# Designing a minibinder for a Xanthomonadales protein

The target is the NADH:ubiquinone oxidoreductase intermediate-associated protein 30 domain-containing protein from Xanthomonadales.

Target sequence: MRFDGAPEEPRWVAVNDGVMGGRSSGGPEVAAGQLRFTGVLSLENNGGFSSVRTVGRDFDFTGAKNVVLRVRGDGRRYQLRLATDARFRGITVSYGGEFATQGGRWTEVRVPLSGLRASAHGFALLGPPFEPSQVREIGLLIGDKREGPFALTVDWIALE

Starting binder: GKVTIPVSDDEDEFRERFERAFAEAEARGIPVNAAELEFPDGRTVDLNLNQGPESLEEVLEFFLLVIDQVRARQ

Co-folded model of the target and the binder:
């Protein structure tokens, strides 16, 4: 995924903590071959997360061992979030892996698929296992319990 | 605001407790963004409601999911 405006590129949308009164802001901007995920976290009203996610495209991760992202961050920690067809009591299961970033530096971060952790609405689940052939959503989330501005720039996302 | 709900082995009883707790919060004008589930053995689970559920029915299903998961870990 190169963010170059090719017709097969997915759309990105923001999902933030405002549904029940959180006050964080954040969203995506796709331009110049990059995804920028920027905003401000607030811990007010039990909030503290911001996310961006793909819509309108499915992905097949069969045979991959890692998701590799080339990123320039701010020293904060982010999460890769994947969704599949998996449900628990009708609730979408999300599979997550954390990565660190370097302030102002481009790095390649590697998130192993074997280390993804299942959750629903932030609550850890024991299963079901991640099914790589059924990826419906790729997302990025920040929820490191620190208030203030955040910025993550993504040059590309790839499988290996 | 935070609601505290005792967990019951009977799902219908838990649903009634859930409905009463949220009705009481609504009657007092208290927006609910957190919950605590109290299990009969004294354990408690604290939940943040800002991360997804968009309706009371979704909140209830999420609480039932949590109860199922806690019981499965025993």

All structures and outcomes here are model predictions, not experimental results.

## P53F/E61Q/F63L

The binder's loop residue P53 rests against target H121. In helix 2, E61 forms a salt bridge with target R89, while F63 has no steady partner on the target. How does P53F/E61Q/F63L compare with the start?

Predicted affinity rises, and this design becomes the current lead. F53 still meets target H121, and Q61 trades the salt bridge for contact with target I91. An aromatic ring may cover the histidine better than proline does, but no single replacement can be credited.

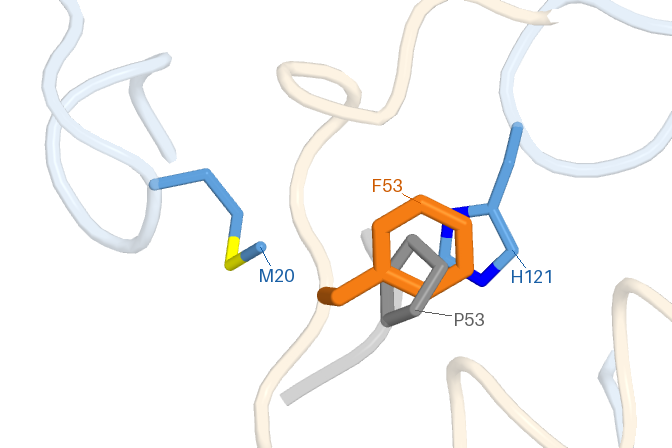
P53F beside target M20 and H121, with the old side chain gray, the new one orange and target residues blue. The close-ups each come from a single predicted structure, whose polar contacts are dashed; some don't hold up in repeat predictions, and the text doesn't count them.

## E11D/L49R/F53L

E11 in helix 1 pairs with target R89, while loop residues L49 and F53 respectively graze target M20 and lean on H121. What follows from E11D/L49R/F53L?

The modelled interaction gets much weaker, so the lead stands. The binder cannot be placed reliably, leaving its contacts unknown. A shorter acid, a charge near methionine or the missing ring could each contribute.

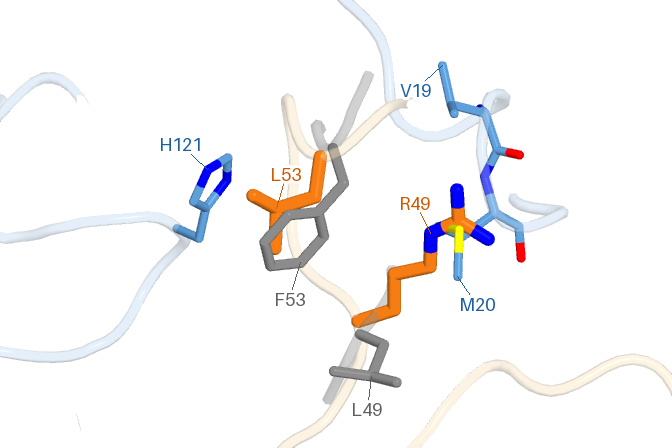
F53L and L49R, overlaid on the earlier pose, with target V19, M20 and H121.

## E16R/E24Q/L60P

E16 and E24 in helix 1 and L60 in helix 2 make no lasting contact with the target. What does E16R/E24Q/L60P do?

It is expected to enhance affinity greatly, and all three replacements are carried forward. None of the new side chains engages the target. Elsewhere, binder E54 gains a salt bridge with target R53 and binder Q51 meets target G122, although binder E58 loses its hydrogen bond to target H121 and binder R15 nears the like-charged target R89. Proline may reshape the early part of helix 2, but the contacts do not reveal which replacement matters.

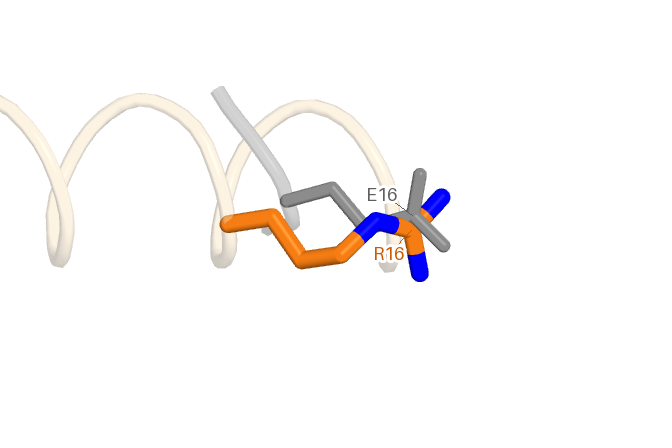
E16R, with no target residue near enough to draw.

## A34H/L64W/D68M

A34 in strand 2 brushes target N46. In helix 2, L64 lies against target R89 and D68 forms a salt bridge with it. How does A34H/L64W/D68M fare?

Predicted affinity falls sharply, and the design is dropped. H34 still only brushes target N46, W64 hardly reaches R89, and M68 touches that arginine without balancing its charge. Binder L47 also loses target F123. Poorer pairing with R89 is a plausible cause.

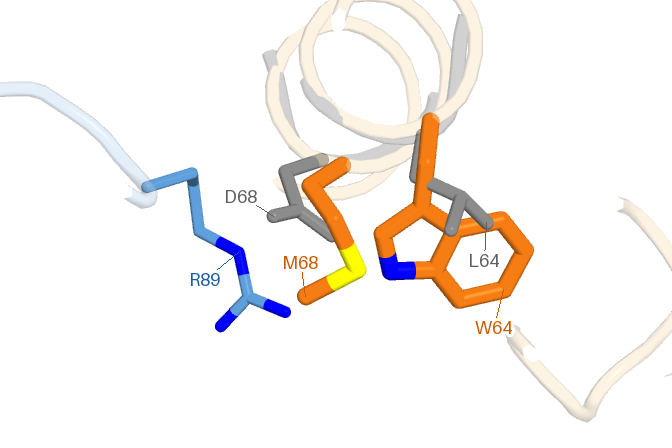
D68M and L64W beside target R89.

## R28E

R28 in helix 1 has no steady target contact. Does reversing its charge with R28E matter?

Predicted affinity is about the same, and the lead keeps arginine. E28 finds no partner either, so charge here seems unimportant.

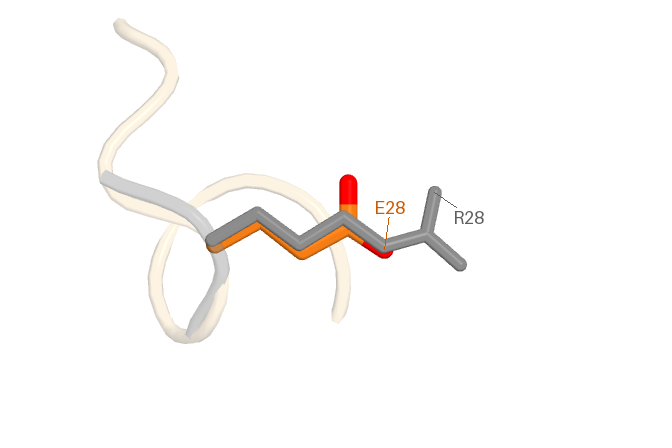
R28E, with no target residue in drawing range.

## F18A

F18, also in helix 1, makes no regular contact with the target. What happens when F18A removes its ring?

The modelled interaction gets stronger, making this the current lead. A18 stays off the interface. Binder D68 gains contact with target F88, while binder N33 and V59 stop packing against target N45 and M20, respectively. The binder may settle differently around the smaller residue, though these contacts do not clearly explain the gain.

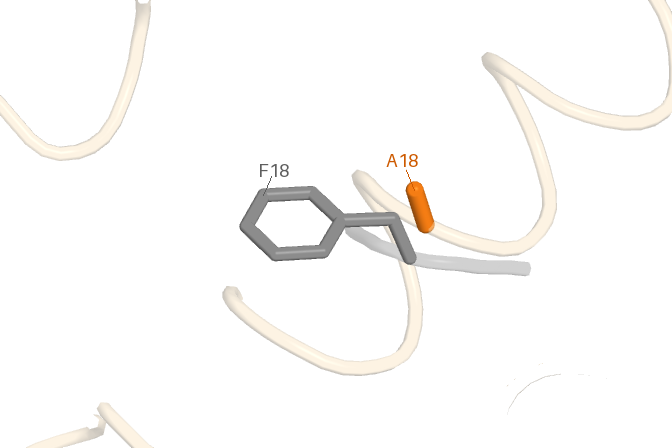
F18A, with no target residue close enough to show.

## P31L

The binder's loop residue P31 has no consistent target partner. What comes of P31L?

The modelled interaction holds level, and the replacement is not kept. L31 reaches target M20, G21 and N45, so added contact alone does not guarantee a gain.

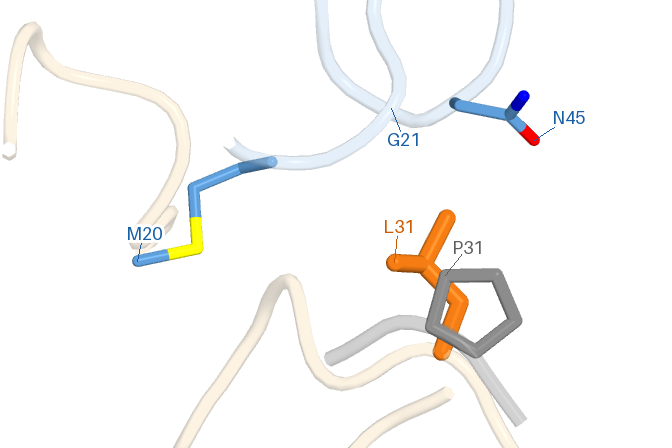
P31L with target M20, G21 and N45.

## N50T/L65Y/Q69M

Loop residue N50 hydrogen-bonds to the target backbone at D17 and N45 and touches M20 and N46. In helix 2, L65 sits against target F88, I91 and L125, while Q69 meets target F88, F123 and L125 and bonds to the L126 backbone. What is the effect of N50T/L65Y/Q69M?

Predicted affinity falls steeply, and the lead is unchanged. No dependable binding arrangement emerges. Losing both amides may cost backbone hydrogen bonds, and tyrosine may crowd the nonpolar patch.

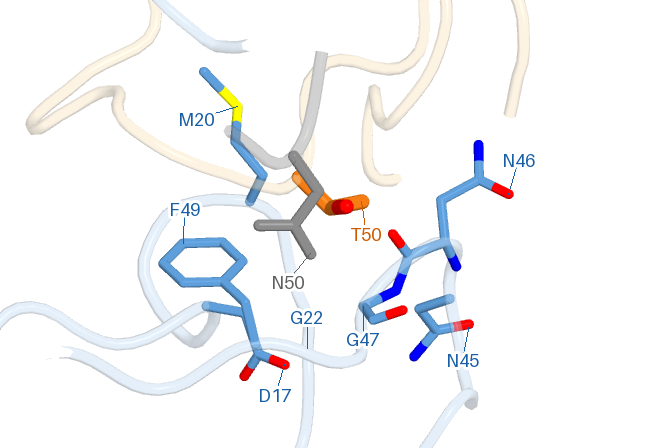
N50T, overlaid on the earlier pose, among target residues including D17, M20, N45 and N46.

## L49K/E54Q/L56F

In the binder's loop, L49 grazes target M20 and E54 pairs with target R53. L56 in helix 2 rests on target M20. Where does L49K/E54Q/L56F take the design?

It is expected to reduce affinity greatly and is set aside. K49 lies near target K145, Q54 only skims target V19 and R53, and F56 stays on M20. Binder N33 loses hydrogen bonds to target N45 and N46. Repulsion between the lysines and the lost polar contacts probably add up.

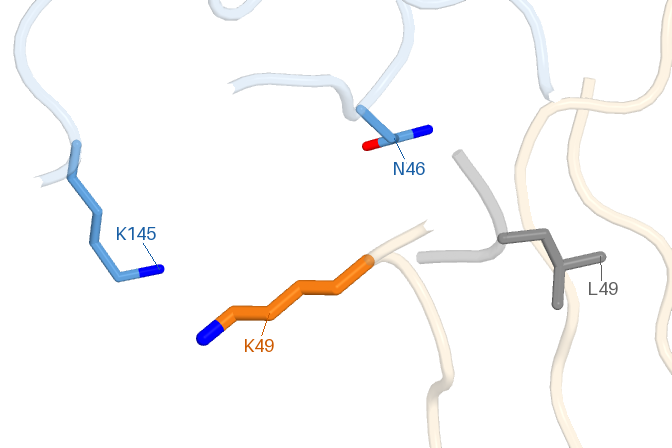
L49K with target N46 and K145, the old binder overlaid on the new pose.

## E38R

E38 in strand 2 has no stable contact with the target. What does the charge reversal E38R bring?

Expected affinity is essentially unchanged, so the lead retains glutamate. R38 also lacks a partner, and a new contact between binder F62 and target I91 brings no evident benefit.

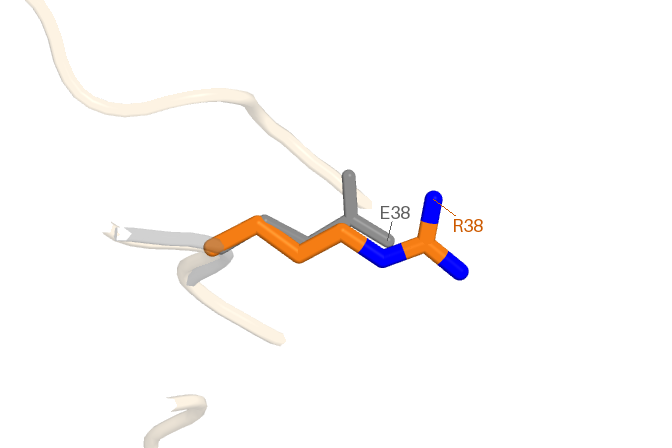
E38R, with no target residue near enough to appear.

## N33H/N50L/Q61N

Loop residue N33 hydrogen-bonds to target N45 and N46, and N50 to the target backbone at D17 and N45. Q61 in helix 2 bonds to the backbone of target R89 and touches I91. How does N33H/N50L/Q61N perform?

The modelled interaction gets weaker, and the lead stays. H33 touches target N45, N61 touches target I91, and L50 spreads across target M20 to G22 and N45 to G47. None keeps its hydrogen bonds, suggesting that broader packing cannot make up for them.

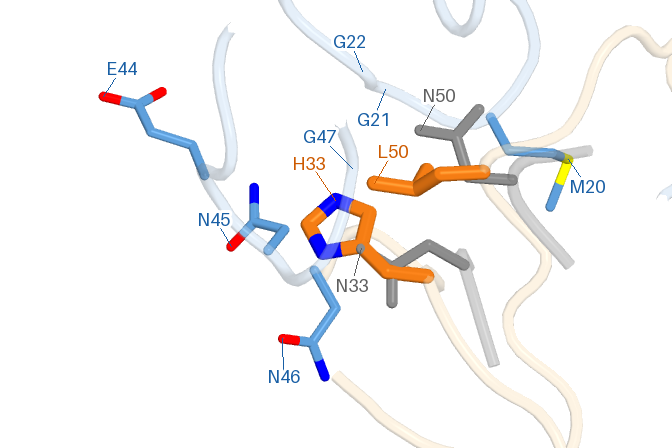
N50L and N33H with target M20 to G22 and E44 to G47.

## R73I

Near the end of helix 2, R73 hydrogen-bonds to the backbone of target A124 and leans on L126. What does R73I change?

There is no real shift in predicted affinity, and arginine stays in the lead. I73 still meets target L126. Binder Q69 picks up the bond to target A124 and binder L65 gains target R89 and F123, which may offset the loss.

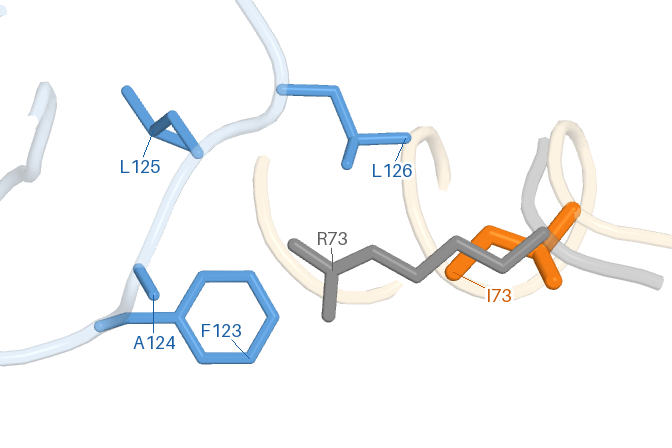
R73I beside target F123, A124, L125 and L126.

## E54V/F62L/D68W

Loop residue E54 pairs with target R53. In helix 2, F62 nestles against target A120, H121 and F123, while D68 touches target F88 and pairs with R89. What results from E54V/F62L/D68W?

A large fall in predicted affinity leaves the lead in place. The modelled complex is too uncertain to read contacts from. Removing two salt-bridging acids and an aromatic ring offers a likely explanation, though their shares cannot be separated.

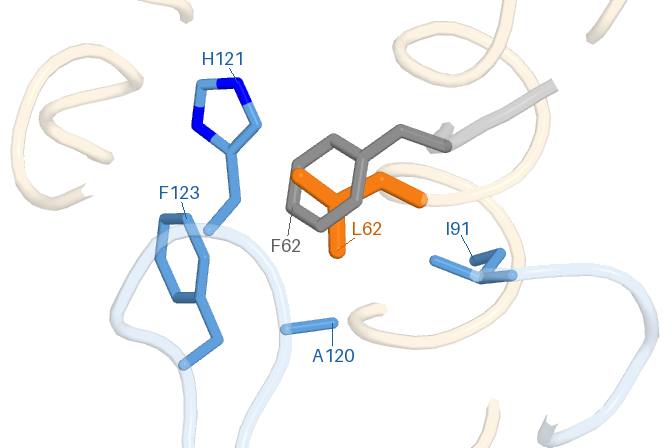
F62L with target I91, A120, H121 and F123.

## S55L

S55, in the loop before helix 2, only skims target V19 and M20. How does S55L affect things?

This replacement is expected to reduce affinity and is left out. L55 makes just a glancing contact with target V19, so the contacts explain little. Serine may suit the entry to the helix better, as it often caps helices.

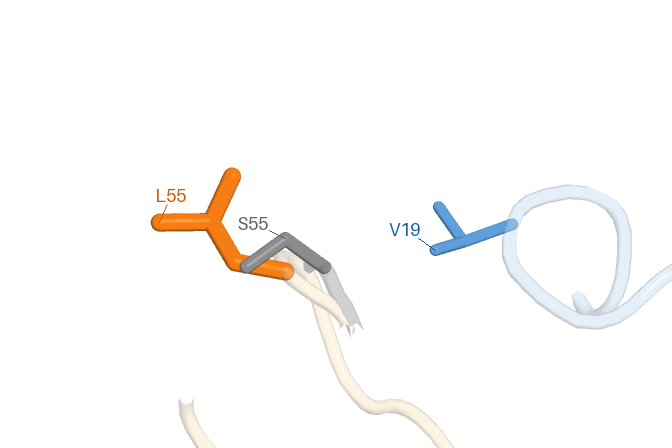
S55L beside target V19.

## N48T/D68L/Q69M

N48 in strand 3 hydrogen-bonds to the backbone of target N46. In helix 2, D68 pairs with target R89 and Q69 bonds to the backbone of target L126, both also touching F88. What is the outcome of N48T/D68L/Q69M?

The modelled interaction becomes far weaker, and the design is discarded. T48 still touches target N46, L68 meets target F88 and R89, and M69 meets target F88 and F123. Their polar bonds are gone, however, and binder N50 loses target D17. Packing alone appears insufficient.

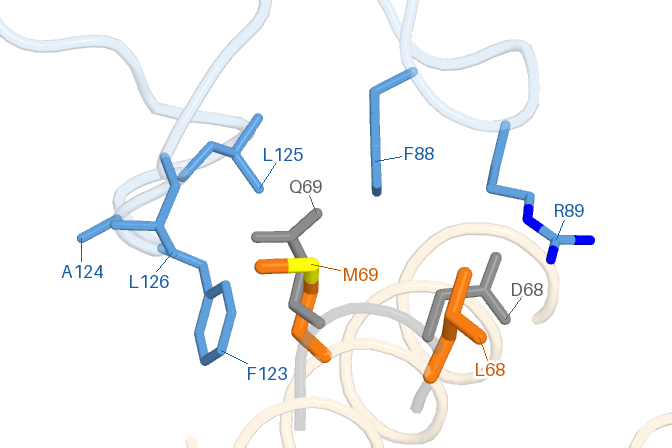
Q69M and D68L with target F88, R89 and F123 to L126.

## E11W/N50E/Q69I

E11 in helix 1 pairs with target R89. Loop residue N50 bonds to the target backbone at D17 and N45, and Q69 in helix 2 does so at L126. How does E11W/N50E/Q69I compare?

Predicted affinity falls far below that of the lead, which is retained. No trustworthy placement is found. Glutamate cannot donate asparagine's hydrogen bonds and may repel target D17, while the other replacements probably give up polar contacts too.

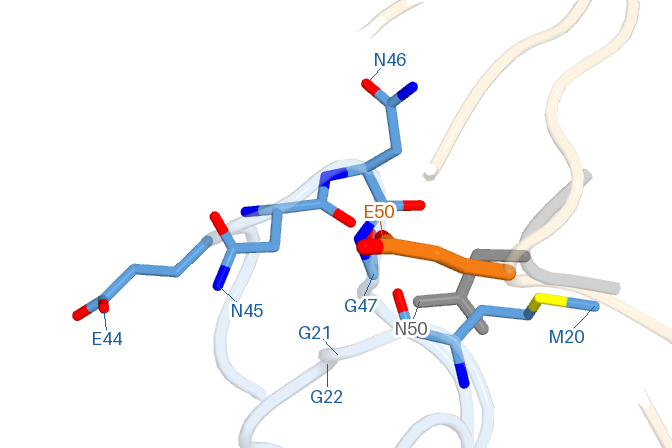
N50E, overlaid on the earlier pose, with target M20 to G22 and E44 to G47.

## E54W

The binder's loop residue E54 forms a salt bridge with target R53. What does E54W do by itself?

The modelled interaction weakens, so glutamate stays. W54 merely brushes target V19. The lost salt bridge is the likely cause, consistent with the designs containing E54Q and E54V.

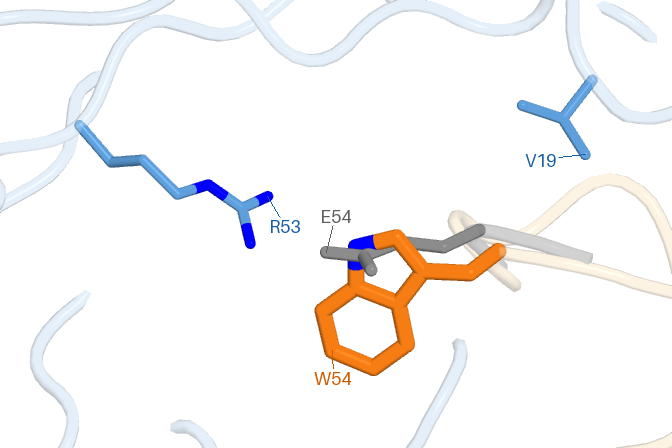
E54W with target V19 and R53.

## E16R/F18A/E24Q/P53F/L60P/E61Q/F63L

The best design overall is the lead reached with F18A. It carries these seven replacements, and its predicted affinity is far above that of the start.

Final binder: GKVTIPVSDDEDEFRRRAERAFAQAEARGIPVNAAELEFPDGRTVDLNLNQGFESLEEVPQFLLLVIDQVRARQ

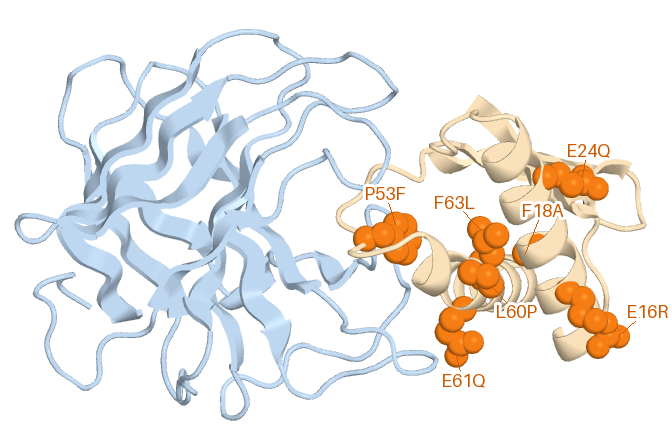
The final complex, with the target pale blue, the binder pale orange and side chains that differ from the start as orange spheres.

The predictions favor amides at binder N33, N48 and N50, bonding to the target loops at D17, N45 and N46, and at Q69, bonding to the target's L126 backbone. They favor acids facing the target's arginines: binder E54 for R53, and binder E11 and D68 for R89. Among these positions, only E54 is tested alone.

Nonpolar packing completes the modelled interface. The binder's aromatic F53 and F62 meet target H121, and its L56 covers target M20. Binder L47, L65 and V66 together cover target F88, I91, F123 and L125.

The predictions argue against trading those amides and acids for hydrophobic side chains, against leucine at binder position 55 and, less certainly, against positive charge at 49. Binder positions 28, 31, 38 and 73 tolerate the replacements tried, and changes away from the interface can still raise predicted affinity when the main polar contacts are preserved.